Student: The target is a CRM domain-containing protein from Betaproteobacteria, possibly just one domain of it: MTRVLSPALRRDLKARAHGLEPVAWIGDSGLSDALIAEVERALAAHELIKVRAASLGREARETAMAEICERCAAQPVQRIGKVLVIYRKKPEPKKAGPR

The starting binder is an antibody Fv, each chain numbered sequentially: VH: DVQLQESGPSLVKPSQTLSLTCSVTGDSITSSARSWIRKFPGNRLEYMGYVRASGNIYYNPSLKSRISITRDTSKNQYYLDLNSVTTEDTATYYCANNSYGYWGQGTLVTVSA VL: DIVLTQSPATLSVTPGNSVSLSCRASQSVKDRLHWYQQKSHESPRLLIKFADELQSGIPSRFSGSGSGTDFTLSINSVETEDFGMYFCQQSFSSPYTFGGGTKLEIK

How does it sit?

Tutor: Every structure and outcome here is computed, and none is measured. The heavy chain meets a target helix: heavy Arg52 lies against Glu67 and Arg71, Ser54 hydrogen-bonds to Glu67, and Ala33 and Ser99 bond to Glu70. The light chain gathers around the target's N-terminus, with light His34, Leu46, Lys49 and Phe50 against Met1, and Asp31 and Glu53 forming salt bridges to Arg3. Light Arg32 reaches the target's Glu40.

Student: What does light R32L do, in CDR-L1?

Tutor: Predicted binding is far weaker. Arg32 pairs with the target's Glu40 and rests on Ala73, despite the like charge of Arg88 nearby. Leucine cannot form that salt bridge, which may be the cost, though the variant has no reliable pose to inspect.

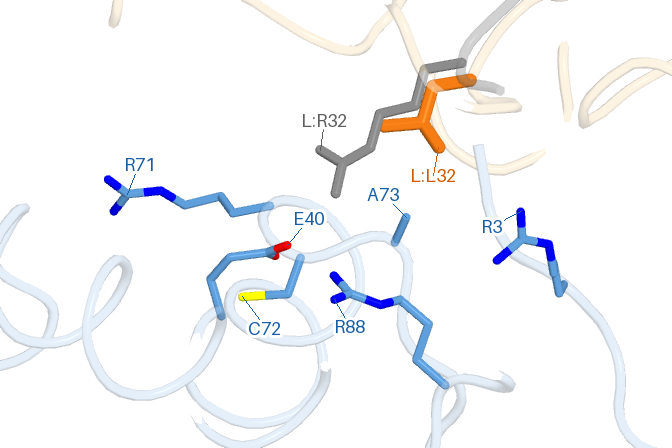
Light R32L near target Arg3, Glu40, Ala73 and Arg88, with the old side chain gray, the new one orange and target residues blue. The close-ups each come from a single predicted structure, whose polar contacts are dashed; some don't hold up in repeat predictions, and the text doesn't count them.

Student: And heavy S99V, in CDR-H3?

Tutor: It is predicted to bind much more weakly, with no dependable placement. Ser99 bonds to the target's Thr2 through its backbone and to Glu70 through its hydroxyl. Valine lacks the hydroxyl, and its branching may crowd the site.

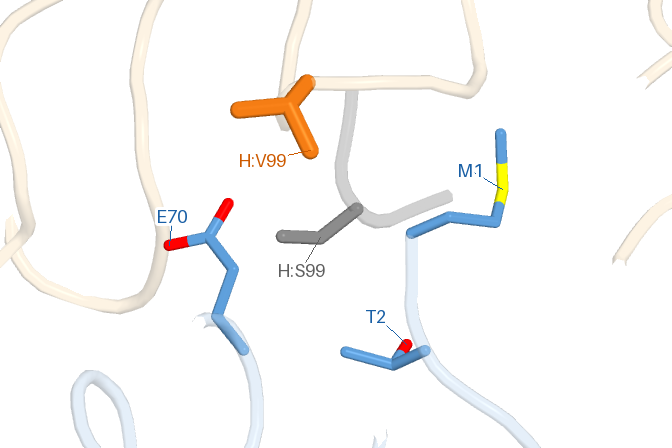
Heavy S99V laid onto the reference pose, beside target Met1, Thr2 and Glu70.

Student: What about light R32Q?

Tutor: Again predicted binding is far weaker, and the pose is uncertain. Glutamine can hydrogen-bond but is shorter and neutral, so polarity alone seems no substitute for arginine's charge at the target's Glu40.

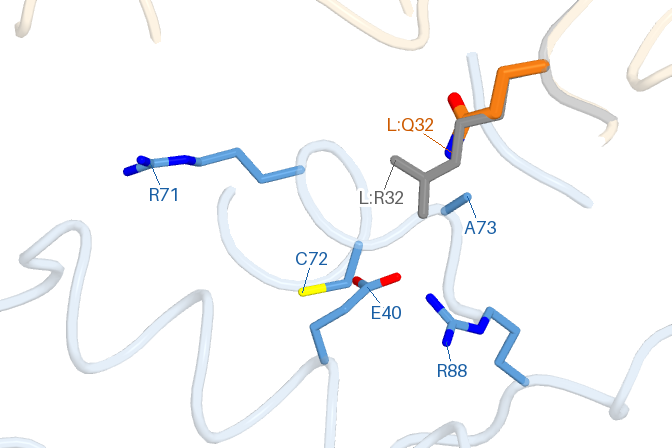
Light R32Q laid onto the reference pose, near target Glu40, Ala73 and Arg88.

Student: Next is heavy S32R, in CDR-H1.

Tutor: That replacement is predicted to bind far more weakly. Ser32 only grazes the target's Glu70. Arginine might seem a natural partner for that acid, but no trustworthy pose emerges; perhaps it is too bulky here.

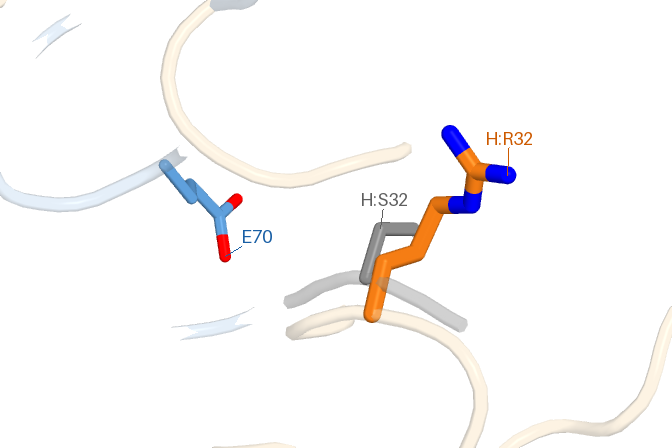
Heavy S32R laid onto the reference pose, beside target Glu70.

Student: How does heavy S99E fare?

Tutor: Predicted binding is much weaker, and the complex cannot be placed reliably. Where serine bonds to the target's Glu70, glutamate would bring extra length and a probably repulsive negative charge.

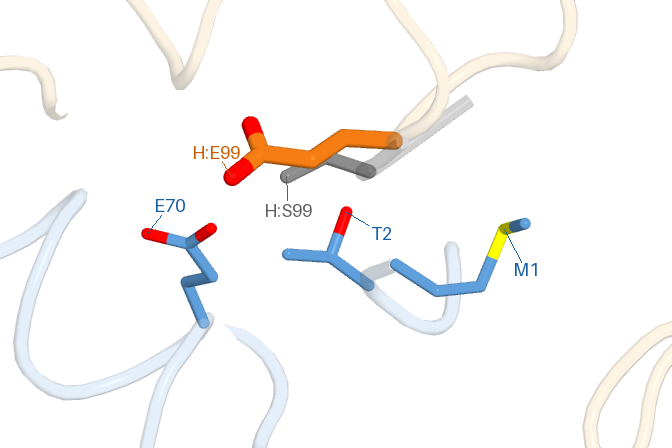
Heavy S99E with target Met1, Thr2 and Glu70.

Student: And light D31N, in CDR-L1?

Tutor: It is predicted to bind more weakly, with its pose in doubt. Asparagine keeps roughly aspartate's shape but drops the charge, suggesting that the salt bridge to the target's Arg3 matters.

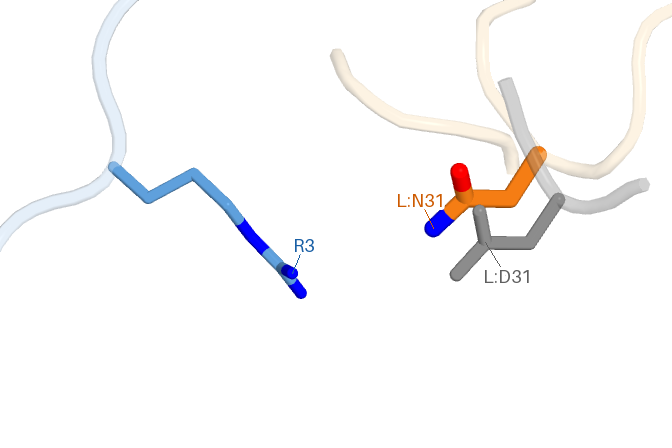
Light D31N with target Arg3.

Student: What happens with heavy R52Y, in CDR-H2?

Tutor: Predicted binding is stronger, and this becomes the reference. Arg52 lies against the target's Glu67 and Arg71, putting two positive charges close together. Tyrosine covers both residues with a neutral ring, which plausibly relieves the repulsion. Heavy Ala53 also gains contact with the target's Thr63, while heavy Ser99 loses its side-chain bond to Glu70.

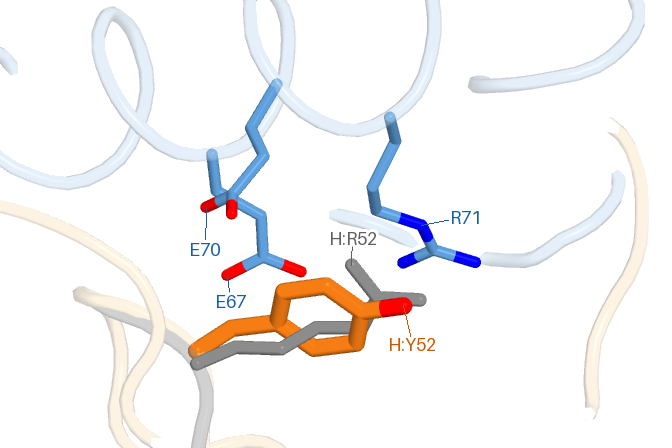
Heavy R52Y with target Glu67, Glu70 and Arg71.

Student: From there, what does heavy Y52N give?

Tutor: Far weaker predicted binding than the reference, and no settled pose. Asparagine is neutral too, so removing the charge seems insufficient. The position probably also needs enough surface to cover the target's Glu67 and Arg71.

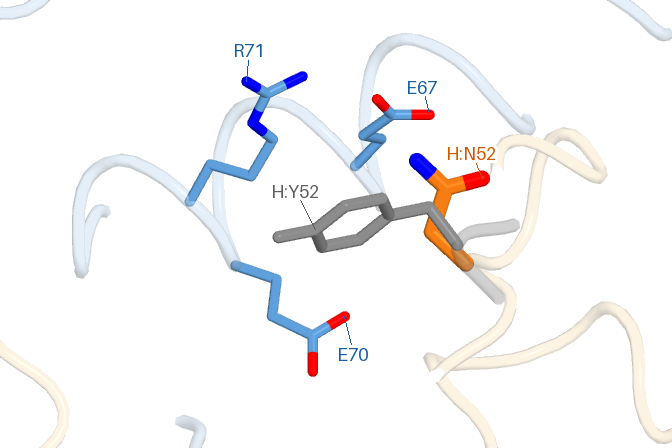
Heavy Y52N laid onto the reference pose, near target Glu67, Glu70 and Arg71.

Student: And heavy Y52H?

Tutor: It is predicted to bind more weakly than the reference. Histidine still lies against the target's Glu67 and Arg71, and heavy Ser99 gains bonds to Glu70, but heavy Ala53 leaves Thr63. The smaller ring may fill the site less well, so Tyr52 stays.

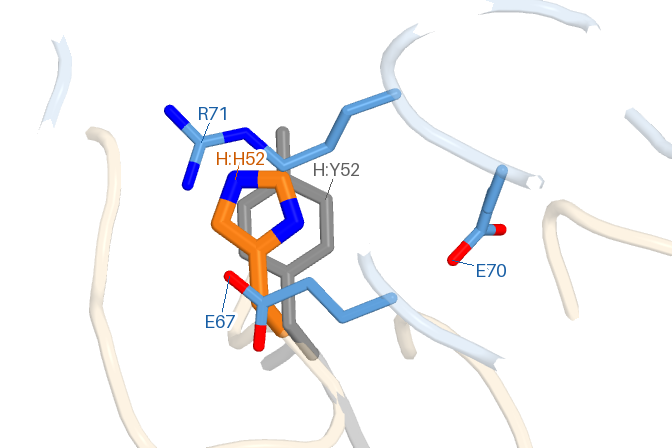
Heavy Y52H with target Glu67, Glu70 and Arg71.

Student: What about heavy S99Y?

Tutor: Predicted binding is much weaker, without a credible pose. In the reference, Ser99 pairs backbone to backbone with the target's Thr2. Tyrosine retains a hydroxyl, but on a large ring. Like valine and glutamate, it is bigger than serine, which suggests limited room.

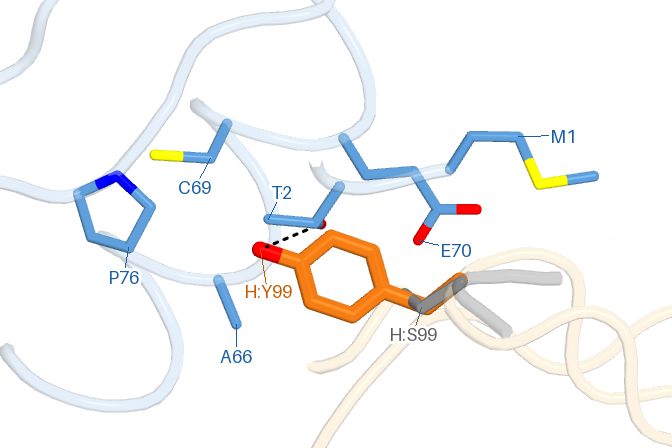
Heavy S99Y with target Met1, Thr2, Ala66, Cys69, Glu70 and Pro76.

Student: How does the step to light R32T go?

Tutor: The variant is predicted to bind more weakly. The salt bridge to the target's Glu40 disappears, and threonine merely brushes Arg3 and Ala73. Heavy Ala33 and Tyr52 now rest on the target's Glu70, though Ala33 loses its backbone bond there. Those new contacts apparently do not compensate.

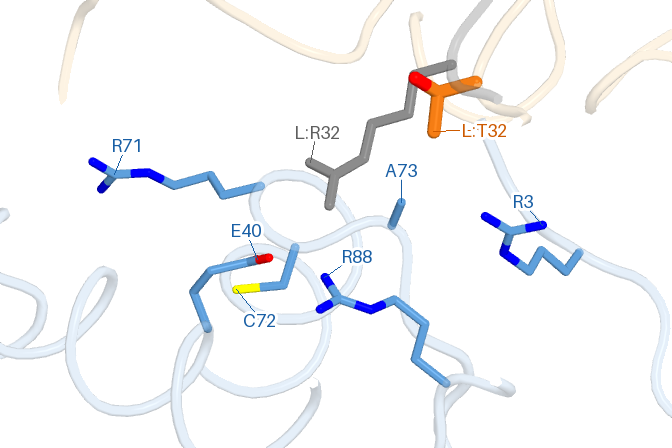
Light R32T near target Arg3, Glu40, Ala73 and Arg88.

Student: And light F50Q, in CDR-L2?

Tutor: Predicted binding is far weaker. Phe50 lies across the target's Met1, Thr2 and Arg3. Glutamine keeps the last two and adds a backbone bond to Arg3, but leaves Met1. Heavy Asn98 and Ser99 lose their backbone bonds to Met1 and Thr2, and heavy Ser54 loses its own to Glu67, which heavy Asn56 now touches. A polar amide may suit this packing site poorly.

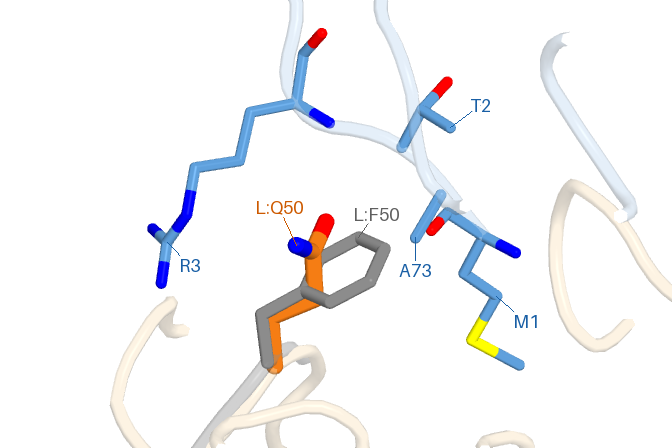
Light F50Q with target Met1, Thr2, Arg3 and Ala73.

Student: What does light R32N do?

Tutor: It gives weaker predicted binding. Asparagine falls short of the target's Glu40 and hardly reaches Ala73. Heavy Tyr52 and Asn56 gain contacts with the target's Glu70 and Glu67, while heavy Ala33 and Ser54 lose backbone bonds to them. The missing salt bridge is again a likely cause.

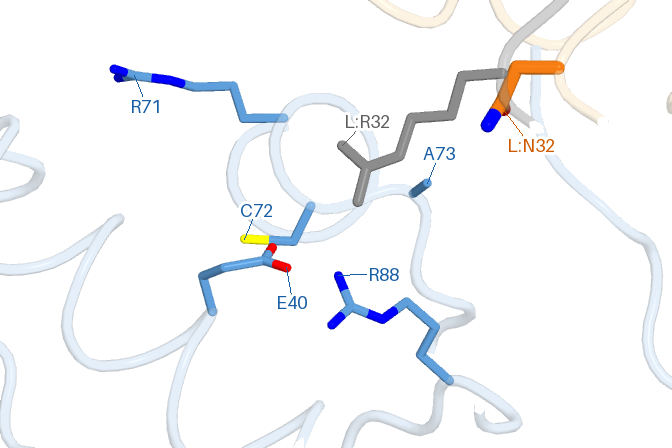
Light R32N near target Glu40, Ala73 and Arg88.

Student: And light R32G?

Tutor: This too is predicted to bind more weakly. Glycine makes no consistent target contact. Heavy Ala33, Tyr52 and Ser99 gain contacts with the target's Glu70, and Ala33 loses its backbone bond. Every replacement of light Arg32 removes the like charge beside the target's Arg88, yet each fares worse, so the Glu40 pairing seems to outweigh that repulsion.

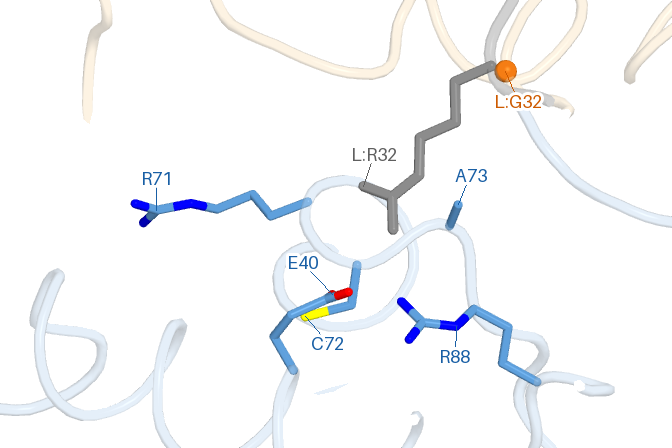
Light R32G near target Glu40, Ala73 and Arg88.

Student: What about light F50M?

Tutor: It is predicted to bind more tightly and becomes the reference. Methionine gives up the target's Met1, rests on Thr2 and Arg3, and bonds to Arg3 through its backbone. Light Asp52 gains a salt bridge to Arg3, while light Glu53 and heavy Asn56 bond to the backbones of the target's Val4 and Leu31, respectively. Heavy Asn98 and Ser99 lose their backbone bonds to Met1 and Thr2.

Glutamine makes the same direct contacts, so those cannot explain the difference. A flexible, nonpolar side chain may pack better here and let its neighbors form the new bonds.

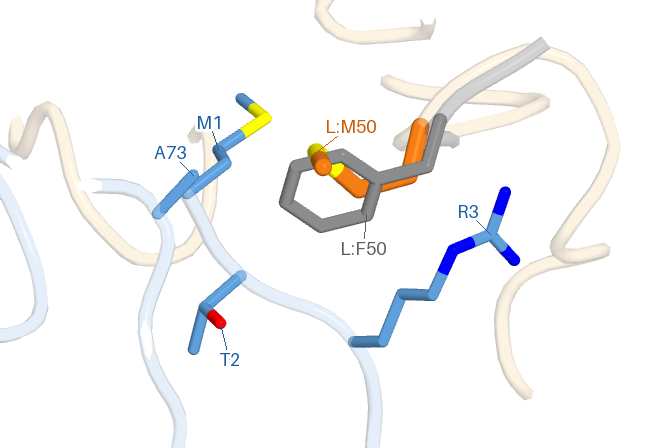
Light F50M with target Met1, Thr2, Arg3 and Ala73.

Student: Which design is best overall?

Tutor: The one carrying heavy R52Y + light F50M. It is predicted to bind far more tightly than the start, with moderate confidence in the modelled interface. Its sequence is: VH: DVQLQESGPSLVKPSQTLSLTCSVTGDSITSSARSWIRKFPGNRLEYMGYVYASGNIYYNPSLKSRISITRDTSKNQYYLDLNSVTTEDTATYYCANNSYGYWGQGTLVTVSA VL: DIVLTQSPATLSVTPGNSVSLSCRASQSVKDRLHWYQQKSHESPRLLIKMADELQSGIPSRFSGSGSGTDFTLSINSVETEDFGMYFCQQSFSSPYTFGGGTKLEIK

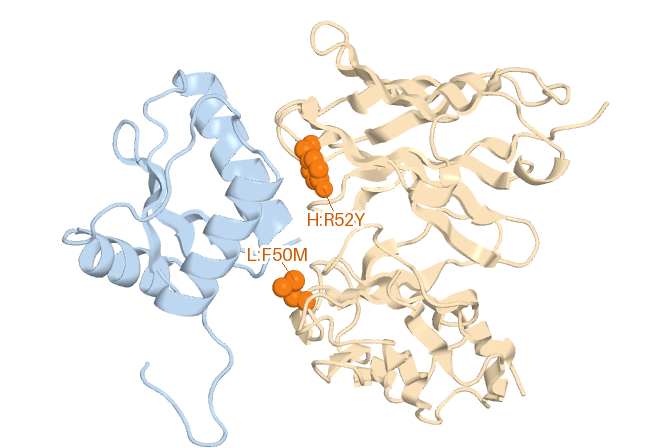
The whole final complex, with the target pale blue, the binder pale orange and side chains that differ from the start as orange spheres.

Student: So what does this target want from a binder?

Tutor: The predictions favor holding its N-terminus and its helix together. At the N-terminus, light His34, Leu46 and Lys49 pack around the target's Met1, light Asp31 and Asp52 supply negative charge for Arg3, and light Glu53 meets Val4. At light 50, flexible, nonpolar methionine does best. Light 32 calls for arginine's length and charge to reach the target's Glu40.

Along the helix, they favor a broad, neutral ring at heavy 52, tyrosine over histidine, against the target's Glu67 and Arg71. Small residues supply the hydrogen bonds: heavy Ser54 to Glu67, and heavy Ala33 and Ser99 to Glu70.

They argue against neutralizing light Asp31 or Arg32, enlarging heavy Ser99, and placing arginine at heavy 32, glutamine at light 50, or a short or positively charged side chain at heavy 52.